The target is an SMI1/KNR4 family protein from Prevotella, possibly one domain of it: MFTKTAKAIVQEDIANLEQITGYKLPQDFISQYITFNGGVPEKSLFCDTEDEEEGYEISFYLPIKHYSNDLGEMKIEKSYAKLTSVNVPSHYLPFAVDWGGNYFAIDLQSGNIVLLFMDLGEFTEDCVEYLAESYSEFVENLVKAED

The starting design is a 94-residue minibinder: MEIKEYRADGNRYLVVFDVEVDGEIYRVELSLLIEQKGSYFLVHASALVTDSKGNEILIKMPADEVPVESTDEEDVKLLAKRIRYYLYYFIKRR

Here is the predicted structure of the unmutated complex.
Amino acid sequence: MFTKTAKAIVQEDIANLEQITGYKLPQDFISQYITFNGGVPEKSLFCDTEDEEEGYEISFYLPIKHYSNDLGEMKIEKSYAKLTSVNVPSHYLPFAVDWGGNYFAIDLQSGNIVLLFMDLGEFTEDCVEYLAESYSEFVENLVKAED
Amino acid sequence: MEIKEYRADGNRYLVVFDVEVDGEIYRVELSLLIEQKGSYFLVHASALVTDSKGNEILIKMPADEVPVESTDEEDVKLLAKRIRYYLYYFIKRR
């Protein structure tokens, strides 16, 4: 479940984003964004081990097309343009941020979900941390962060 | 995560806690400046991280329109707990 979502989008808005990237977006990702356009997830901690101290926490999901009134002027299209301008490969589609300005992204070539570290200097593939095989698997490993 | 010190002065906050990475204890002094921007907050964060030998590293996180629910003590402490996940990986990758 999500709070602070942006205005709802339709399939045409997804098609526009696909045109911007040059790739088809995964259907499970599309289904979530049609239902909840960005926002703050209730289950924000990605953890695929027993040790939640080593989890990766989502601050919020970036909306498509619209800004959320409660999350400032961030959206997928803006972040995608920013990343490509600093030589991040265009097959990485950012969709969420952590608390340090790193991006959770879909590798549109494989469908894999990764974390892009933006705090290691110039971007290289060493900045890419594999998280999950698919968006659905990524979501399956999200848990509620401890209070 | 045990918060060892919490201090607020206007819109500036200090939150002190430890982070354990690979068996070593790091002391974190997290400084936050939280500015209200209409319906959301802008958070400026920096952390002074001290290793077990007393070496210090200052980490300036990107200033960003990071949403917080409020600036009540409980919510600021929750923000610090969220930032701790990033600091863990920053320290571990060093």
């Amino acid at each position: 479940m999500f709070t602070k979502t942006a205005k709802a989008i339709v399939q045409e808005d997804i098609a526009n984003l696909e045109q911007i990237t040059g790739y088809k977006l995964p259907q499970d990702f599309i289904s979530q964004y049609i239902t909840f356009n960005g926002g703050v997830p209730e289950k924000s901690l990605f953890c695929d081990t027993e040790d939640e101290e080593e989890g990766y926490e989502i601050s919020f999901y970036l909306p498509i097309k619209h800004y959320s009134n409660d999350l400032g002027e961030m959206k997928i299209e803006k972040s995608y343009a920013k990343l490509t301008s600093v030589n991040v490969p265009s097959h990485y589609l950012p969709f969420a941020v952590d608390w340090g300005g790193n991006y959770f992204a879909i590798d549109l070539q494989s469908g894999n979900i990764v974390l892009l570290f933006m705090d290691l200097g110039e971007f290289t593939e060493d900045c890419v941390e594999y998280l999950a095989e698919s968006y659905s698997e990524f979501v399956e490993n999200l848990v509620k962060a401890e209070d | 995560m045990e918060i060892k010190e919490y201090r607020a002065d206007g819109n500036r906050y200090l939150v002190v806690f430890d982070v354990e990475v690979d068996g070593e204890i790091y002391r974190v002094e997290l400084s936050l400046l939280i500015e209200q921007k209409g319906s959301y907050f802008l958070v400026h964060a920096s952390a002074l991280v001290t290793d077990s030998k007393g070496n210090e590293i200052l980490i300036k996180m990107p200033a960003d329109e990071v949403p917080v629910e409020s600036t009540d003590e409980e919510d600021v402490k929750l923000l610090a707990k969220r930032i701790r996940y990033y600091l863990y990986y920053f320290i571990k990758r060093r």

The target site combines aromatic side chains (Tyr56, Phe60, Trp99, Phe117) with acidic ones (Glu53, Glu54, Glu57, Asp119, Asp147). The binder meets it mainly through a helix and the preceding loop. All structures and outcomes here are computed, and none has been measured. Each step mutates the running best, initially the starting design.

What happens when Val68 in the binder's loop becomes Ile?

Result: Predicted affinity is higher, and Ile68 is kept. Both side chains only graze target Lys4, and neighboring binder residues lose contacts, so the contacts do not explain the gain.

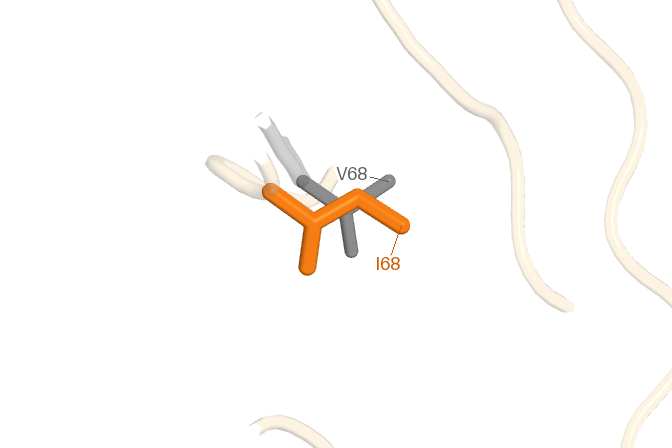
Val68 to Ile, with the old side chain gray and the new one orange; target residues, blue in other close-ups, are too distant to draw. Each close-up shows one of several predicted models, with close polar atoms joined by dashes; some don't hold up in repeat predictions, and the text doesn't count them.

How does Arg82 to Val, in the binder's helix, fare?

Result: It is predicted to bind far worse. Arg82 lies against target Trp99 and forms salt bridges with Glu57 and Asp147. With valine, no reliable binding arrangement emerges, suggesting that a short, nonpolar side chain cannot replace this anchor.

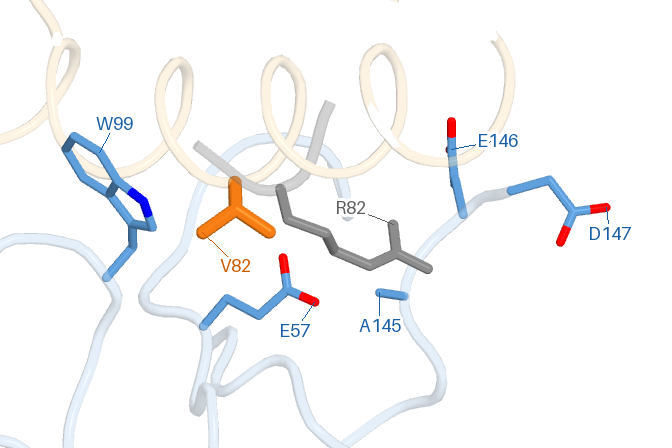
Arg82 to Val, with target Glu57, Trp99 and Asp147.

What if Arg82 to Val comes with Tyr89 to Leu, farther along the helix?

Result: The pair underperforms badly in silico, again without a dependable placement on the target. Tyr89 had touched target Tyr56, Leu115 and Phe117 and hydrogen-bonded to Asp98. Since Val82 alone is so disruptive, leucine's effect is unknown.

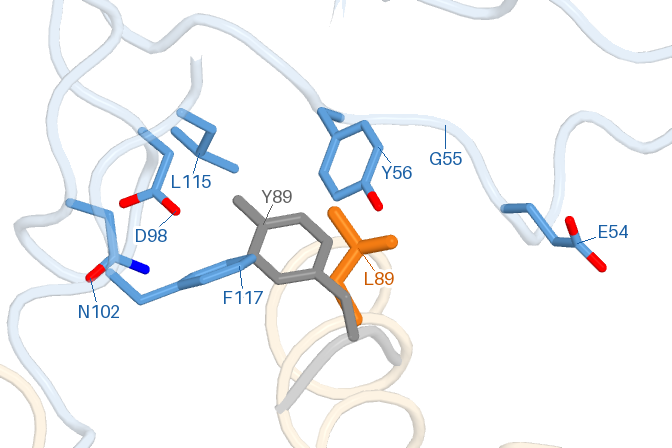
Tyr89 to Leu, overlaid on the earlier design's pose, with target Tyr56, Asp98 and Phe117.

What follows from Glu69 to Gln in the loop and Lys81 to Ser in the helix?

Result: Predicted affinity is lower. Binder position 69 skims target Lys4 either way, while Ser81 gives up lysine's contact with target Asp147. Removing a positive charge near that acid may be the cost, though neither mutation is tested alone.

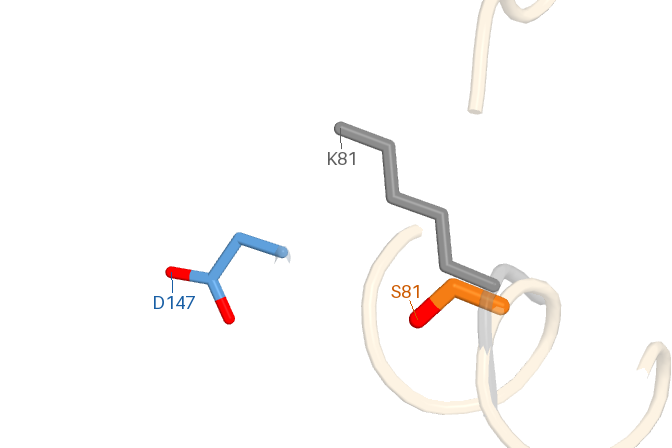
Lys81 to Ser, with target Asp147.

How about Ile68 to Leu with Arg82 to Met?

Result: This is expected to hurt greatly. The complex cannot be modelled with confidence. Ile68 had little target contact, so suspicion falls on Met82, which is long and flexible like arginine but cannot pair with the target's acids.

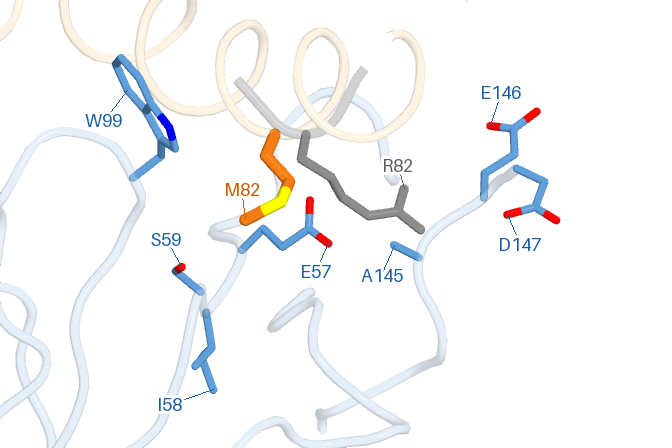
Arg82 to Met, with target Glu57, Trp99 and Asp147.

What does Leu78 to Met do in the helix?

Result: The variant underperforms in silico. Leu78 brushes target Asp147, whereas methionine finds no lasting partner. Other binder residues gain contacts, leaving the decline largely unexplained.

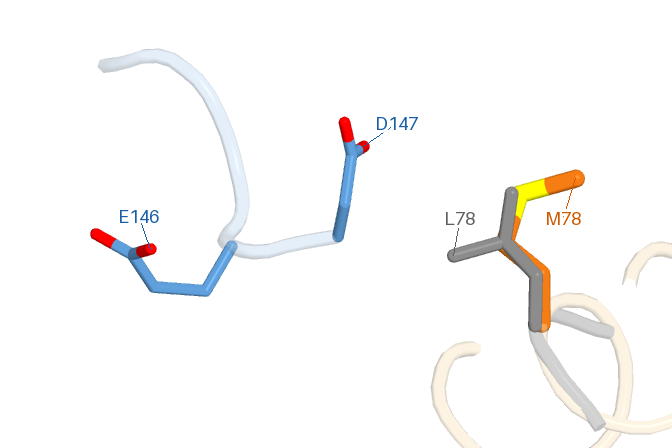
Leu78 to Met, with target Glu146 and Asp147.

Where do Asp64 to Leu in the loop and Arg82 to His lead?

Result: Predicted affinity is much higher, and both mutations join the running best. Asp64 hardly reached target Met74, but Leu64 rests on target Gly100 and Gly101, whose lack of side chains lets a nonpolar group approach the backbone. His82 retains the contact with target Trp99 and hydrogen-bonds to Glu57. Leucine plausibly adds packing while histidine preserves the anchor, but the gain belongs to the pair.

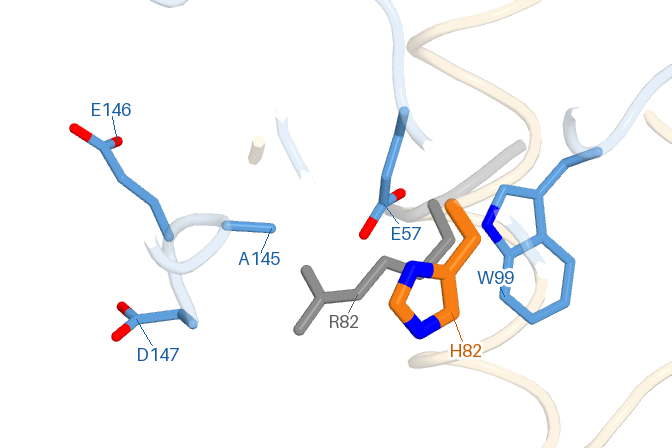
Arg82 to His, with target Glu57, Trp99 and Asp147.

How does the loop respond to Leu64 to Phe and Glu65 to Asp?

Result: The design is predicted to bind far worse. Phe64 contacts target Trp99 instead of the two glycines. Asp65, shorter than glutamate, loses the snug fit against target Leu71 and Met74. Either change could be responsible.

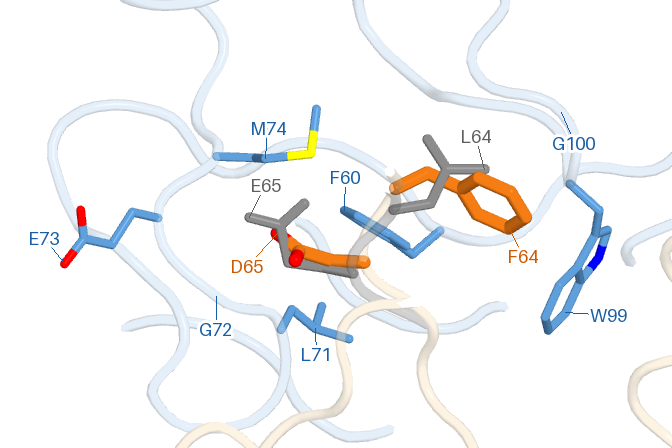
Leu64 to Phe and Glu65 to Asp, with target Leu71, Met74, Trp99 and Gly100.

What comes of Glu65 to Arg with Tyr88 to Ile in the helix?

Result: Together they are expected to hurt. Arg65 holds on to target Met74 but not Leu71. Tyr88 lay against target Glu53 and Glu54, hydrogen-bonding to the latter, and the smaller, nonpolar isoleucine scarcely reaches them. A new salt bridge from binder Lys92 to target Glu54 apparently does not compensate.

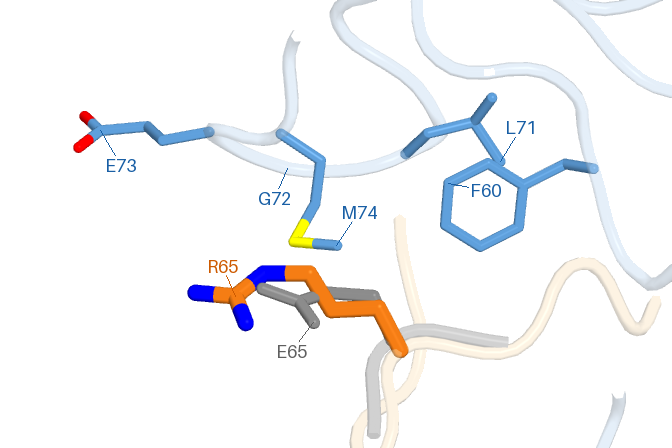
Glu65 to Arg, with target Phe60, Leu71 and Met74.

What if the loop takes Pro62 to Ser and Leu64 to Ala?

Result: Predicted affinity is much lower. Pro62 lightly touched target Gly100 and Gly101, and Leu64 covered them, but neither replacement stays in contact. Losing proline may also loosen the loop.

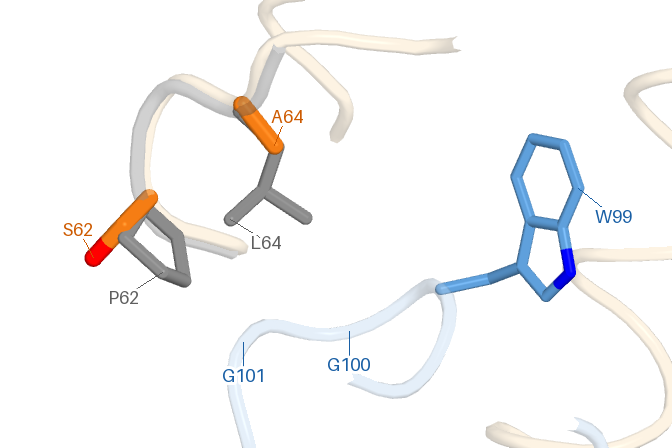
Pro62 to Ser and Leu64 to Ala, with target Trp99, Gly100 and Gly101.

How does Arg84 to Lys, in the helix, compare?

Result: Predicted affinity is about the same, and Arg84 stays. Arginine forms a salt bridge and a backbone hydrogen bond with target Glu53, while lysine only grazes it. Those bonds may add little, or a nearby positive charge may suffice.

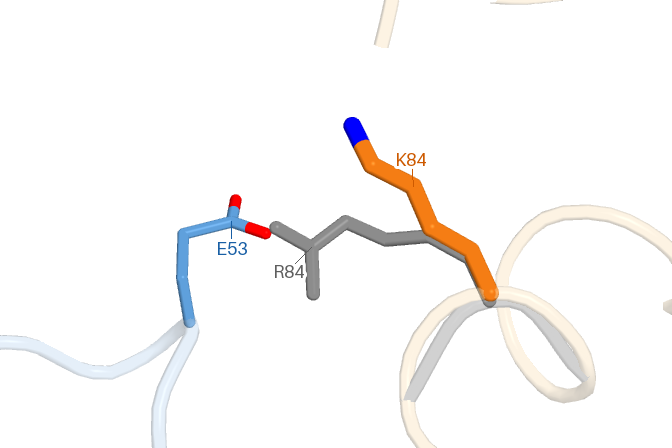
Arg84 to Lys, with target Glu53.

What about Pro62 to Ile with His82 to Asn?

Result: This pair heavily underperforms in silico. Ile62 loses proline's light touch on the target glycines. Asn82 still meets target Trp99 but no longer bonds to Glu57, and binder Tyr89 loses its bond to target Asp98. Polarity alone may be insufficient at position 82, although Ile62 could share the blame.

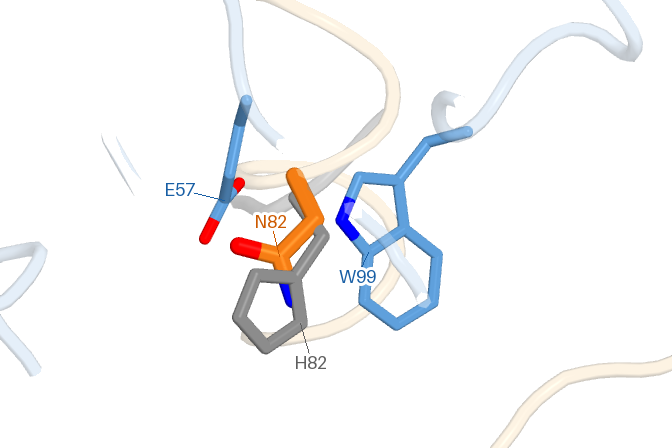
His82 to Asn, with target Glu57 and Trp99.

What is the effect of Lys81 to Asp?

Result: It is expected to hurt a great deal. Both residues only skim target Asp147, but binder Arg84 and Tyr88 lose interactions with target Glu53. Repulsion between the new carboxylate and this acidic surface is a likely cause.

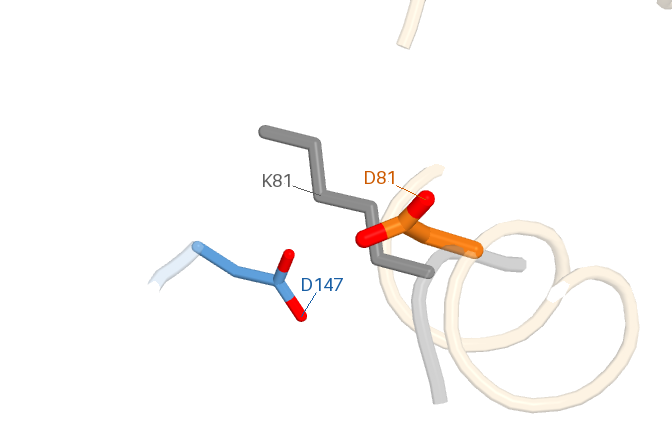
Lys81 to Asp, with target Asp147.

How does Leu64 to Tyr fare alongside Phe90 to Arg in the helix?

Result: Predicted affinity is far lower. Tyr64 keeps the glycine contacts and adds a hydrogen bond to the backbone of target Trp99. Arg90 replaces phenylalanine's packing against target Asp119 with a salt bridge, while binder Arg93 switches from that acid to target Glu129. These contacts offer no clear explanation, a reminder that added polar bonds need not improve a design.

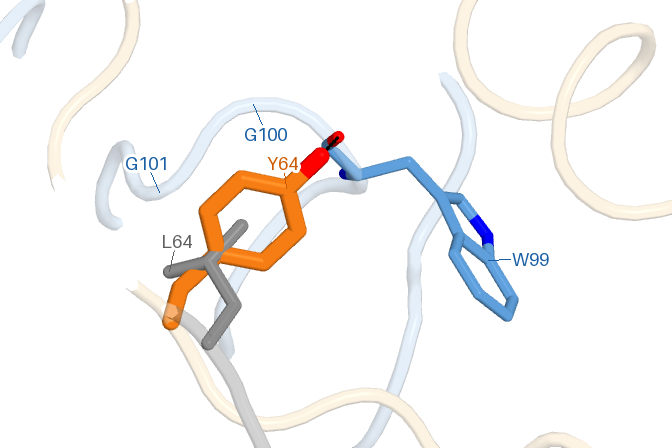
Leu64 to Tyr, with target Trp99, Gly100 and Gly101.

What does Leu64 to Ala do by itself?

Result: The variant is predicted to bind worse. Alanine falls short of target Gly100 and Gly101, supporting a role for leucine's packing. The larger drop when Ser62 accompanied it suggests that binder Pro62 matters too.

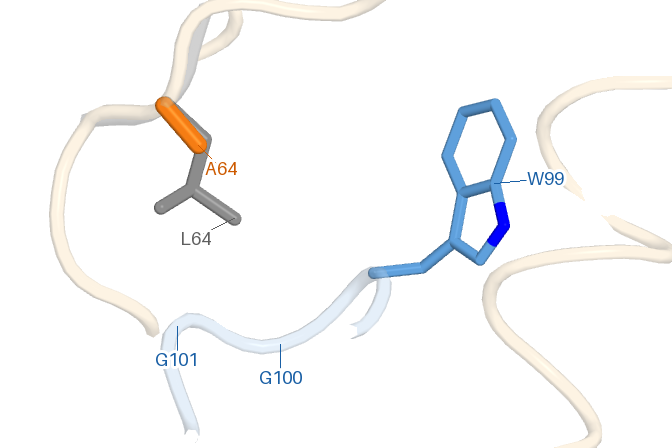
Leu64 to Ala, with target Trp99, Gly100 and Gly101.

What happens with His82 to Pro?

Result: It underperforms by a wide margin in silico. Proline touches target Trp99 but loses histidine's hydrogen bond to Glu57, and it may strain the helix. As with Asn82, reaching the tryptophan alone seems insufficient.

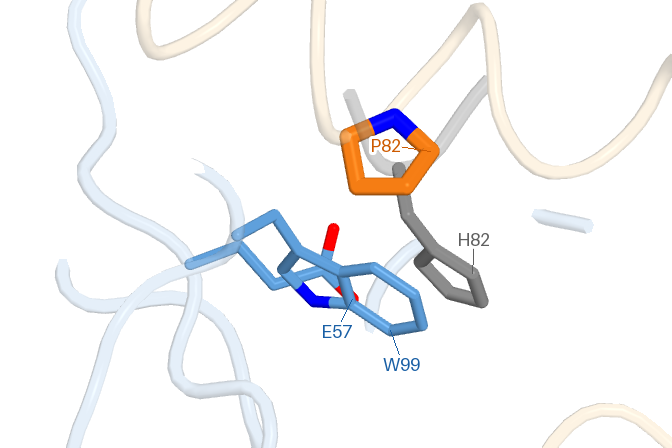
His82 to Pro, with target Glu57 and Trp99.

Where do Glu65 to Pro and Tyr89 to Gln take the design?

Result: It outperforms the running best in silico, and both mutations are kept. Pro65 retains target Leu71 and Met74 and adds Phe60, a nonpolar patch suited to its ring. Gln89 gives up target Asp98, Leu115 and Phe117 but hydrogen-bonds to Tyr56 and the backbone of Glu54 and Gly55. Their separate contributions are unknown.

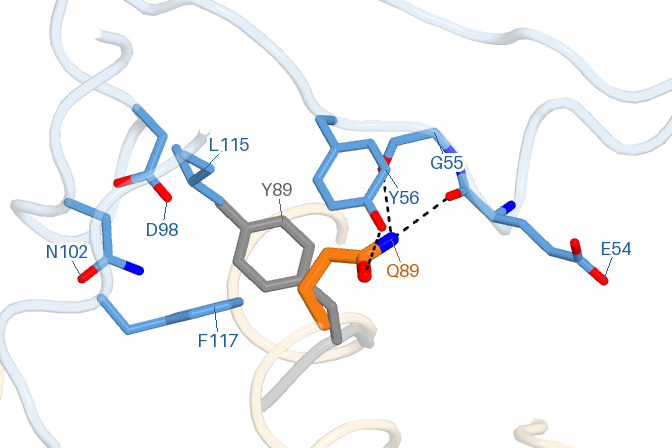
Tyr89 to Gln, with target Glu54, Gly55, Tyr56 and Asp98.

The best design overall carries Asp64 to Leu, Glu65 to Pro, Val68 to Ile, Arg82 to His and Tyr89 to Gln, and is predicted to bind far better than the start. Its sequence is: MEIKEYRADGNRYLVVFDVEVDGEIYRVELSLLIEQKGSYFLVHASALVTDSKGNEILIKMPALPVPIESTDEEDVKLLAKHIRYYLYQFIKRR

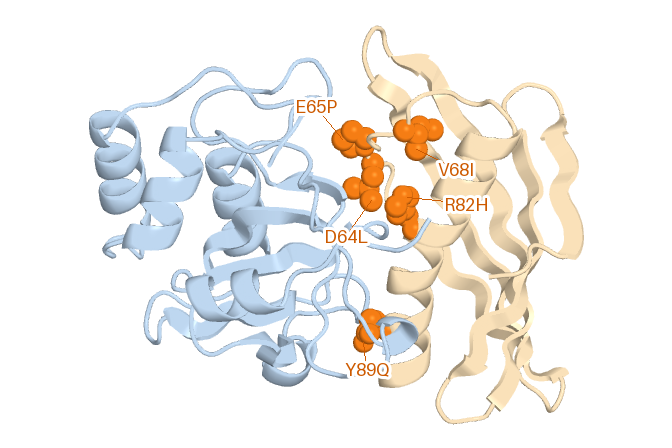
The whole final complex, with the target pale blue, the binder pale orange and the mutated side chains as orange spheres.

In the binder's loop, the predictions favor medium-sized nonpolar side chains: leucine at 64 over target Gly100 and Gly101, proline at 65 against target Phe60, Leu71 and Met74, and isoleucine at 68. Binder Val66 and Pro67 join Leu79 around target Trp99.

In the helix, they favor a residue at 82 that both contacts target Trp99 and bonds to Glu57, as histidine and arginine do. Binder tyrosines 85, 86 and 88 lie along the acidic surface, Arg93 pairs with a target acid, and glutamine at 89, favored together with Pro65, supplies hydrogen bonds around target Tyr56.

The predictions argue against losing the bond from binder position 82 to target Glu57, placing an acid at binder position 81, or shrinking Leu64. Aromatic rings at 64 and replacements for Pro62 or Tyr88 also look unfavorable, though these appear only alongside other mutations.